Researcher: The target is a bacterial RidA family protein: MAQARQVFDNLRQTLAAAGCSFGDVVKVTLFLTDVSDRSRINSVRQEHFGASRPASTLVEVSALAVPGAKVEVEAIAVMPS

The starting antibody Fv is: VH: QVHLVQSGAEVKKPGASVKVSCKASGYTFTDYDIHWVRQAPGQRLEWMGWILTEYGITRYSQKFQDRVTITRDTSASTAYMELSSLRSEDTAVYYCALDTYGSKEGGLSIWGQGTMVTVSS VL: DIVMTQSPDSLAVSLGERATINCKSSQNLYSSILSTNDLAWYQQKPGQPPKLLFYWASNRASGVPDRFSGSGSGTDFTLTISSLQAEDVAVYYCHQDRSLPYTFGGGTKVEIK

Predicted structure:
């Protein structure tokens, strides 16, 4: 599976375990080993968030902890009432 | 009705600078990134650099690194490319192009009309 | 830099016949971000900006006729026009967006024989 799709699928599952969806996310942080991959990540990000526009931070890092990983994503969500 | 509209043709002397604008419309400007590509008469397309419109981060081809500056004004939905210390070999059509428009398209899908820059003594 | 080599430089084909354009990259264009071969094809007619035909080697852009097909992986890629039409007379470029600086091939001029 493509790394971009895998990280967003993992995030979807984590959100769901807390009773949240992507619509509940207010902040996202994207970690890339190469910022030139941003346009590829952006298409997957927009597919999952749709019209939602959480605050977004992009960081280029020298490496990620998982060997071979090029992308990771973190989110902050507000639980629905 | 996504459009990239560029500024008009320029004639410059060697040693001068040129600043080409690229105004975007029909979409949220910060959703997609902008590339600058030039083409000298009869030559292949040449990538110059890009800007992440959401973040303002730029990357340049090493060939142009010391002479090109790419910027954007998010309130005007406009990107700019400035090339300094112009030479006759910089005579070309300069294009802006939109990266990966739409959730499932790659590549440079939307292009500006091009701006002819002529550098002559 | 990734060098993109197109062949042939020019190509004359009779109307309704097949045109085949090859593109070879000096490095593998596969990326694990989207599991894609980061190769695009562009059509350019005189006085016009390039028009995207294919991205990720074989994915058709919107509005591109079915007679066009893109194929290949790794370092070897092909653009095919199954039945050449008069409006297909143009220069065709391959382009890699796998690694900076992004680079274009030298172009292939397609003409009617």
């Amino acid at each position: 599976m493509a790394q971009a799709r895998q990280v967003f699928d993992n995030l979807r599952q984590t959100l769901a375990a807390a009773g949240c969806s992507f619509g509940d996310v207010v902040k996202v942080t994207l970690f890339l080993t190469d910022v030139s991959d941003r346009s590829r990540i952006n298409s997957v990000r927009q597919e999952h968030f749709g019209a939602s526009r959480p605050a977004s931070t992009l960081v280029e890092v020298s490496a990620l902890a998982v060997p071979g990983a090029k992308v990771e994503v973190e989110a902050i969500a507000v639980m629905p009432s | 009705q996504v459009h990239l509209v560029q500024s008009g043709a320029e004639v410059k002397k060697p040693g001068a600078s040129v600043k080409v604008s690229c105004k975007a419309s029909g979409y949220t400007f910060t959703d997609y990134d902008i590339h600058w590509v030039r083409q000298a008469p009869g030559q292949r397309l040449e990538w110059m650099g890009w800007i992440l419109t959401e973040y303002g981060i730029t990357r340049y081809s090493q060939k142009f690194q010391d002479r090109v500056t790419i910027t954007r004004d998010t309130s005007a939905s406009t990107a700019y490319m400035e090339l300094s210390s112009l030479r006759s070999e910089d005579t070309a059509v300069y294009y802006c192009a939109l990266d990966t428009y739409g959730s499932k398209e790659g590549g440079l899908s939307i292009w500006g009309q091009g701006t002819m820059v002529t550098v002559s003594s | 830099d990734i060098v993109m080599t197109q062949s042939p430089d020019s190509l004359a084909v009779s109307l309704g016949e097949r045109a085949t354009i090859n593109c070879k990259s000096s490095q593998n264009l596969y990326s694990s971000i989207l599991s894609t071969n980061d190769l695009a094809w562009y059509q350019q007619k005189p006085g016009q900006p390039p028009k995207l035909l294919f991205y990720w080697a074989s994915n058709r852009a919107s509005g591109v006729p079915d007679r066009f097909s893109g194929s290949g992986s790794g370092t070897d890629f092909t653009l095919t026009i199954s039945s050449l039409q008069a409006e297909d007379v143009a220069v065709y470029y391959c382009h890699q967006d796998r690694s900076l600086p992004y680079t274009f091939g030298g172009g292939t001029k397609v003409e009617i024989k």

Modeller: All structures and outcomes here are computed predictions, untested by experiment.

Researcher: Numbering sequentially along the heavy (HC) and light (LC) chains, what happens with HC Tyr55 to Thr and LC Asp38 to Gly?

Modeller: A large predicted loss. Originally, HC Tyr55 rests against the target's Arg38 and Leu58 and hydrogen-bonds to Arg45 and Ser56, while LC Asp38 forms a salt bridge with Arg40. The variant has no reliable placement, so its contacts are unknown.

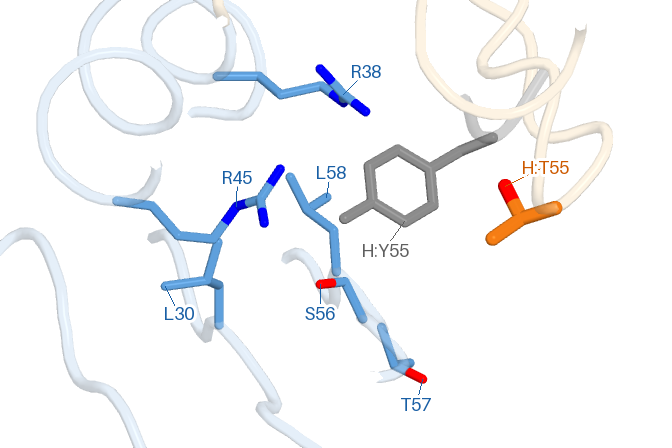
HC Tyr55 to Thr near target Arg38, Arg45 and Leu58, with the old side chain gray, the new orange and the target blue. Dashes in these pictures mark polar contacts in a single prediction; the text goes by what most predictions agree on, which may be fewer bonds.

Researcher: And HC Leu52 to Phe with LC Asp38 to Leu?

Modeller: The predicted loss is again large, with no dependable structure. HC Leu52 normally lies against target Arg38. Both variants so far remove the acid facing Arg40, a plausible shared cause.

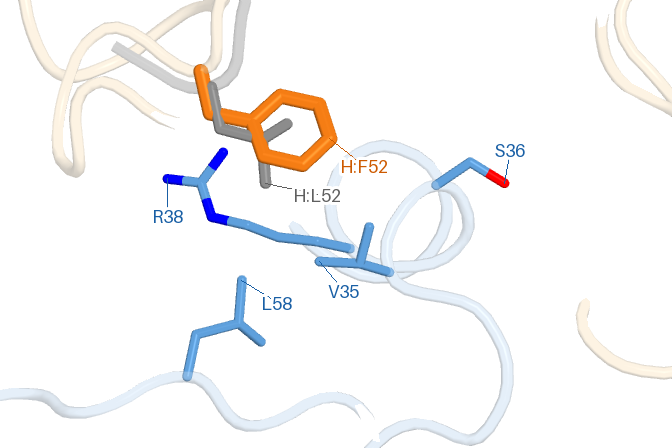
HC Leu52 to Phe near target Val35 and Arg38.

Researcher: What about HC Thr28 to Ile, LC Asn37 to Ile and LC Asp38 to Glu?

Modeller: They bring a predicted gain and carry forward in the best design so far. The longer LC Glu38 keeps the salt bridge and also lies along target Arg40. HC Ile28 only grazes Arg53, and LC position 37 stays out of contact. The glutamate is a tempting explanation, but is not isolated.

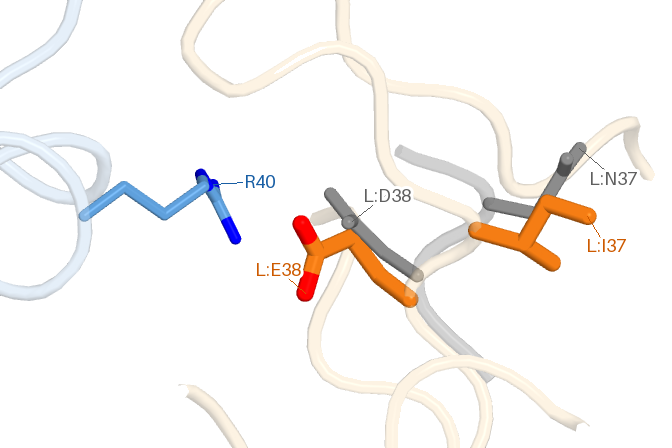
LC Asp38 to Glu and LC Asn37 to Ile, with target Arg40.

Researcher: From there, HC Glu105 to Leu and LC Ile33 to Leu?

Modeller: That is a predicted loss. HC position 105 makes no lasting contact either way. LC Leu33 keeps isoleucine's backbone hydrogen bonds to target Gln3 and Ala4 and adds packing against Ala4 and Val71. However, HC Tyr55 loses its bond to Arg45, so extra local contact need not improve the whole.

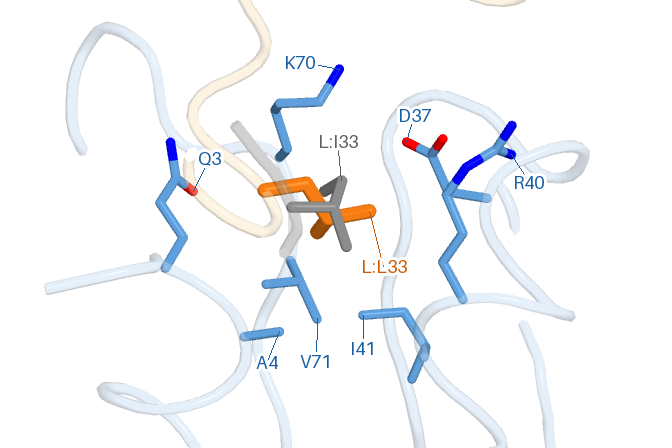
LC Ile33 to Leu among target Ala4, Arg40 and Val71.

Researcher: HC Leu52 to Gly with LC Asp97 to Ile?

Modeller: The pair gives a large predicted loss. Glycine has no side chain to support target Arg38. LC Ile97 retains the backbone hydrogen bond to Arg40 but removes a nearby negative charge. Either could matter.

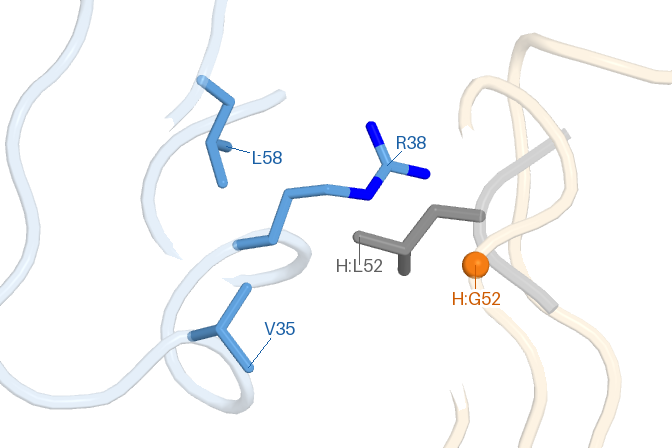
HC Leu52 to Gly near target Val35 and Arg38.

Researcher: How do HC Glu54 to Arg and LC Ile33 to Val fare?

Modeller: They come out as a predicted loss. HC Glu54's salt bridges with target Arg38 and Arg45 give way to a positive charge beside both and Arg53, probably causing repulsion. The smaller LC Val33 keeps its backbone bonds but no longer reaches Ile41.

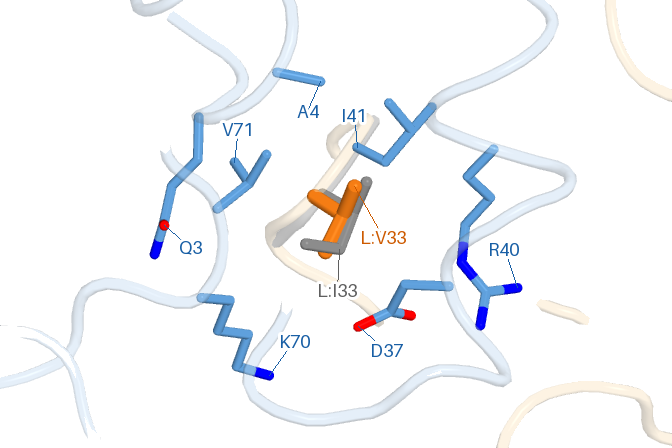
LC Ile33 to Val near target Arg40 and Ile41.

Researcher: Suppose we make HC Tyr55 to Phe and HC Arg59 to Lys?

Modeller: A predicted loss follows. The ring still covers target Ser56, Thr57 and Leu58, but leaves Arg38 and, lacking a hydroxyl, loses its hydrogen bonds to Arg45 and Ser56. HC Lys59 still touches Val35 but drops the salt bridge to Glu60. These similar-looking residues seem to miss the polar partners.

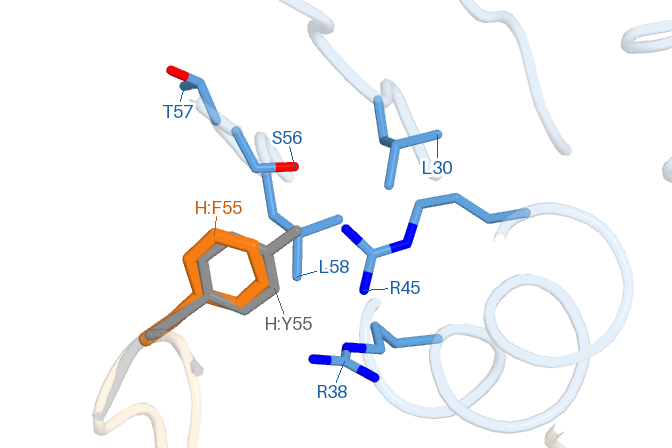
HC Tyr55 to Phe near target Arg45, Ser56 and Leu58.

Researcher: And HC Tyr32 to Ser, HC Arg59 to Thr and LC Ile33 to Leu?

Modeller: Here the predicted loss is large. HC Ser32 gives up faint contacts with target Asn42 and Gln46. HC Thr59, short and neutral, loses the Glu60 bridge and hardly reaches Val35. LC Leu33 again adds packing, evidently without compensating.

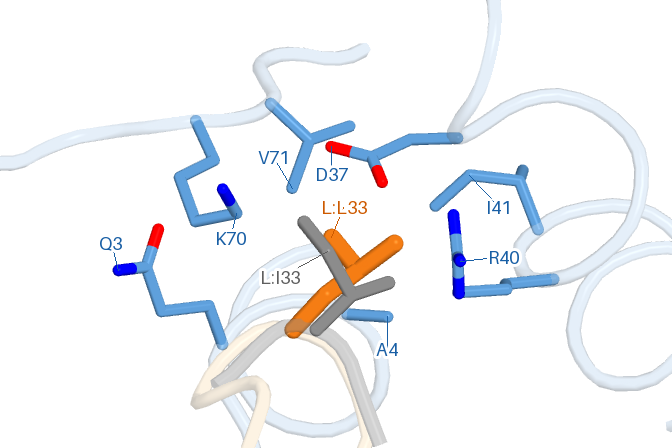
LC Ile33 to Leu among target Ala4, Ile41 and Val71.

Researcher: What comes of HC Asp31 to Leu and HC Leu52 to Glu?

Modeller: A large predicted loss. HC Glu52 adds a salt bridge to target Arg38, but HC Leu31 loses aspartate's bridge to Arg53 and its backbone bonds to Asn42 and Gln46. HC Glu54 and HC Tyr55 also let go of Arg45, perhaps because adjacent acids disturb their loop.

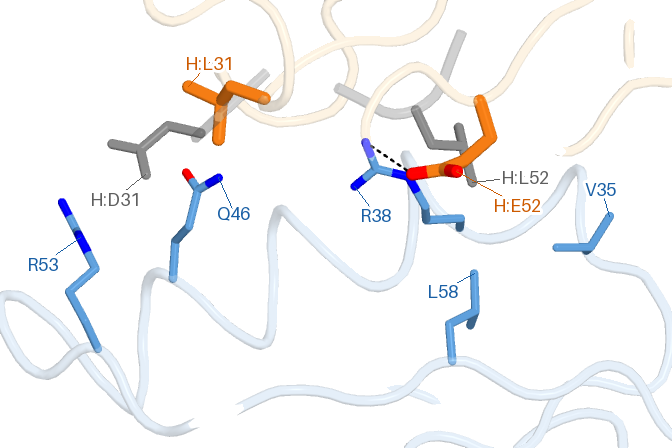
HC Asp31 to Leu and HC Leu52 to Glu near target Arg38 and Arg53.

Researcher: Then HC Asp31 to Trp, HC Glu105 to Val and LC Leu100 to Gly?

Modeller: Together they make a predicted loss. HC Trp31 keeps the backbone bonds and leans on target Gln46 and Arg53, but cannot form a salt bridge. LC Gly100 forfeits leucine's contact with Ser36, and HC position 105 remains unengaged.

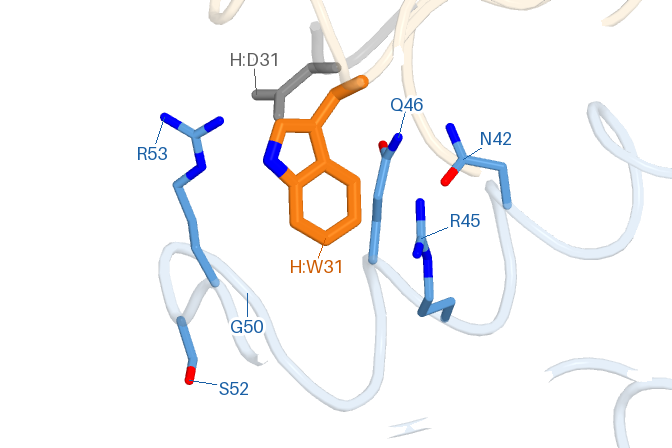
HC Asp31 to Trp near target Gln46 and Arg53.

Researcher: What about HC Tyr55 to Thr, now with LC Ser32 to Thr?

Modeller: This registers as a predicted loss. LC Thr32 adds packing and a hydrogen bond at target Gln3, but HC Thr55 loses all of tyrosine's contacts, and HC Glu54's bridge to Arg45 disappears. Threonine seems too short to reach the target's strand.

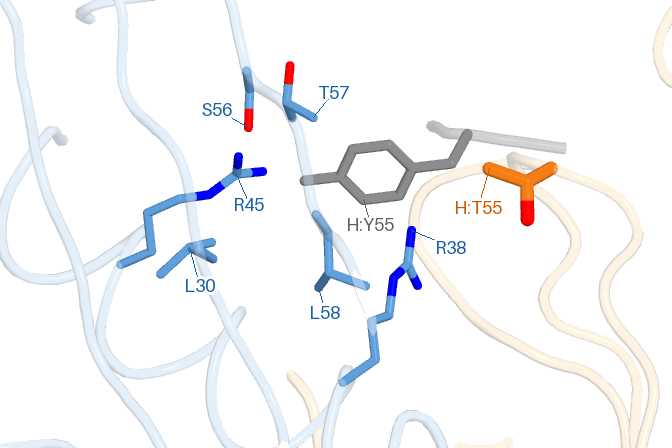
HC Tyr55 to Thr near target Arg45, Ser56 and Leu58.

Researcher: HC Glu105 to Asp, LC Ser31 to Gly and LC Ser35 to Asn?

Modeller: The prediction is essentially unchanged, and these are not kept. HC position 105 still has no partner, LC Gly31 sheds only marginal contacts with target Asp37 and Arg40, and LC Asn35 trades a hydrogen bond to Ala2 for packing.

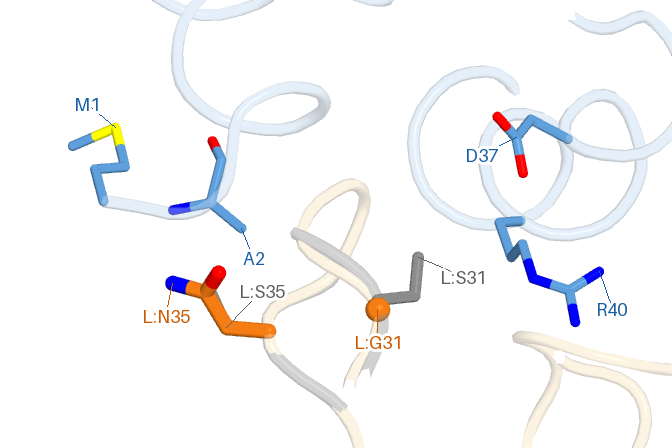
LC Ser35 to Asn and LC Ser31 to Gly near target Ala2, Asp37 and Arg40.

Researcher: And HC Glu105 to Leu with HC Gly107 to Ala?

Modeller: A predicted gain makes this the best design so far. Neither position holds the target before or after, so direct contacts don't explain it. Elsewhere, HC Trp50 moves from target Ser36 to Arg38, HC Asp99 bonds to Ser39, and LC Tyr102 bonds to Ser36's backbone. Alanine might stiffen the third HC loop, though neither mutation is tested alone.

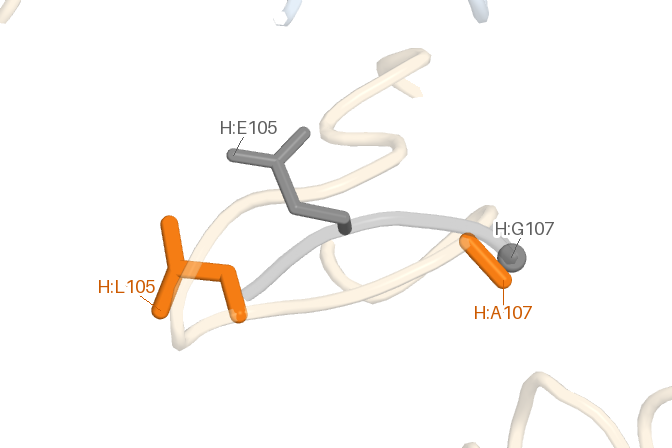
HC Glu105 to Leu and HC Gly107 to Ala, with the old binder overlaid on the new pose and no target residue close enough to draw.

Researcher: On that design, HC Asp31 to Glu and LC Ile33 to Gln?

Modeller: The result is a large predicted loss, without a trustworthy placement. HC Asp31 normally pairs with target Arg53, and LC Ile33 nestles against Asp37, Arg40 and Lys70. Glutamate changes the reach and glutamine adds polarity, but their effects cannot be separated.

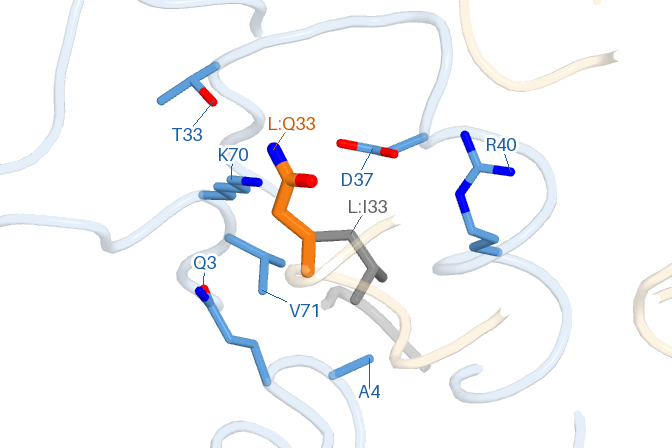
LC Ile33 to Gln, overlaid on the earlier pose near target Asp37, Arg40 and Lys70.

Researcher: LC Ser32 to His, LC Leu34 to Trp and LC Tyr102 to Ile?

Modeller: These produce a large predicted loss, and the antibody shifts. Where leucine touches only target Arg40, LC Trp34 also reaches Met1, Ala4, Asp37 and Ile41. But LC His32 loses the backbone bond to Gln3, and LC Ile102 loses the bond to Ser36. Added bulk may be displacing the loop.

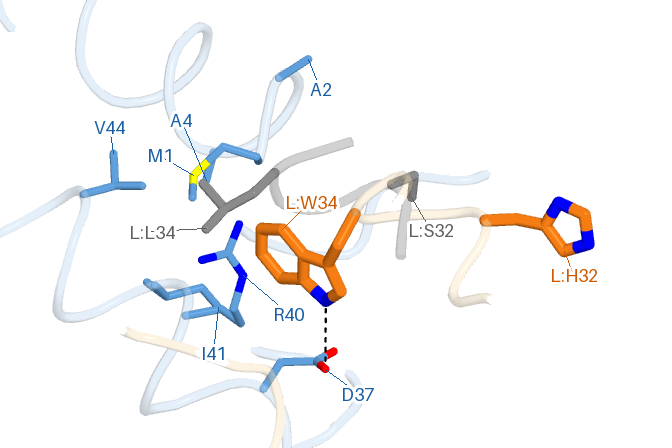
LC Leu34 to Trp and LC Ser32 to His near target Ala4, Asp37 and Arg40.

Researcher: How about LC Ser35 to Asp and LC Tyr102 to Phe?

Modeller: They yield a predicted gain and join the best design so far. Serine only brushes the target's first two residues, whereas LC Asp35 rests against Ala2 and hydrogen-bonds to its backbone. LC Phe102 exchanges the bond to Ser36 for packing, suggesting the hydroxyl is dispensable. LC Leu34 also reaches Val44.

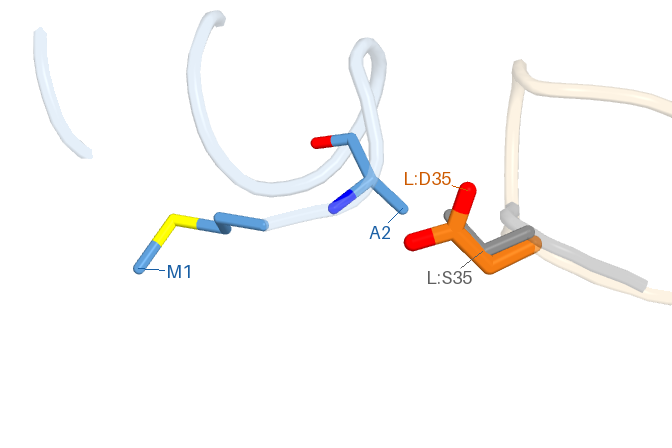
LC Ser35 to Asp beside target Met1 and Ala2.

Researcher: And HC Asp31 to Gln, LC Ser31 to Tyr and LC Phe102 to Gln?

Modeller: That means a large predicted loss, with no reliable complex. The mutations remove the acid facing target Arg53, enlarge a serine bonded to Arg40, and take the ring away from Ser36. Any could contribute.

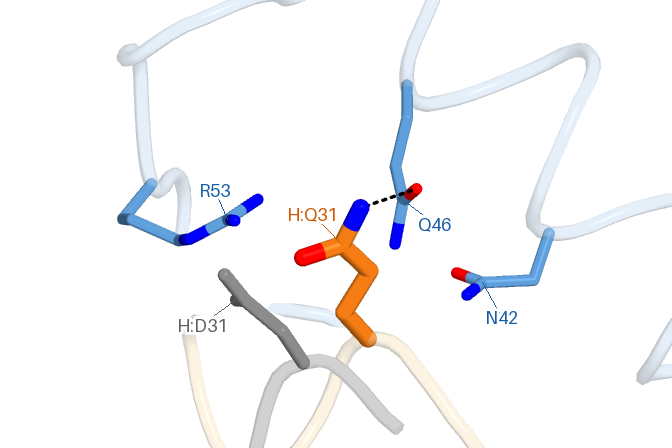
HC Asp31 to Gln near target Asn42, Gln46 and Arg53.

Researcher: Which design is best overall?

Modeller: The one carrying HC Thr28 to Ile, Glu105 to Leu and Gly107 to Ala, plus LC Ser35 to Asp, Asn37 to Ile, Asp38 to Glu and Tyr102 to Phe. It shows a large predicted gain over the start, with a confidently modelled interface: VH: QVHLVQSGAEVKKPGASVKVSCKASGYIFTDYDIHWVRQAPGQRLEWMGWILTEYGITRYSQKFQDRVTITRDTSASTAYMELSSLRSEDTAVYYCALDTYGSKLGALSIWGQGTMVTVSS VL: DIVMTQSPDSLAVSLGERATINCKSSQNLYSSILDTIELAWYQQKPGQPPKLLFYWASNRASGVPDRFSGSGSGTDFTLTISSLQAEDVAVYYCHQDRSLPFTFGGGTKVEIK

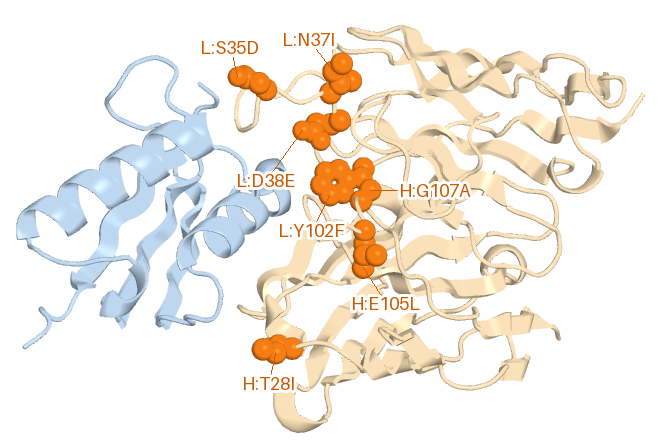
The final complex, with the target pale blue, the binder pale orange and changed side chains as orange spheres.

Researcher: So what does this target want from a binder?

Modeller: The predictions favor acids facing its arginines: HC Asp31 for Arg53, HC Asp33 for Arg38, HC Glu54 for Arg38 and Arg45, and LC Glu38 and LC Asp97 for Arg40. HC Arg59 supplies the opposite charge for target Glu60.

They also favor well-fitted packing: HC Trp50 and HC Leu52 against target Arg38, HC Tyr55 with its hydroxyl along Ser56 to Leu58, and LC Leu100 and LC Phe102 at Ser36. LC Ser32, LC Ile33 and LC Asp35 hold the target's N-terminal backbone.

Since mutations come in groups, individual preferences remain inferences. The predictions argue against removing those salt bridges, putting positive charge at HC position 54, replacing HC Leu52, HC Tyr55 or LC Ile33, and adding bulky rings to the first LC loop.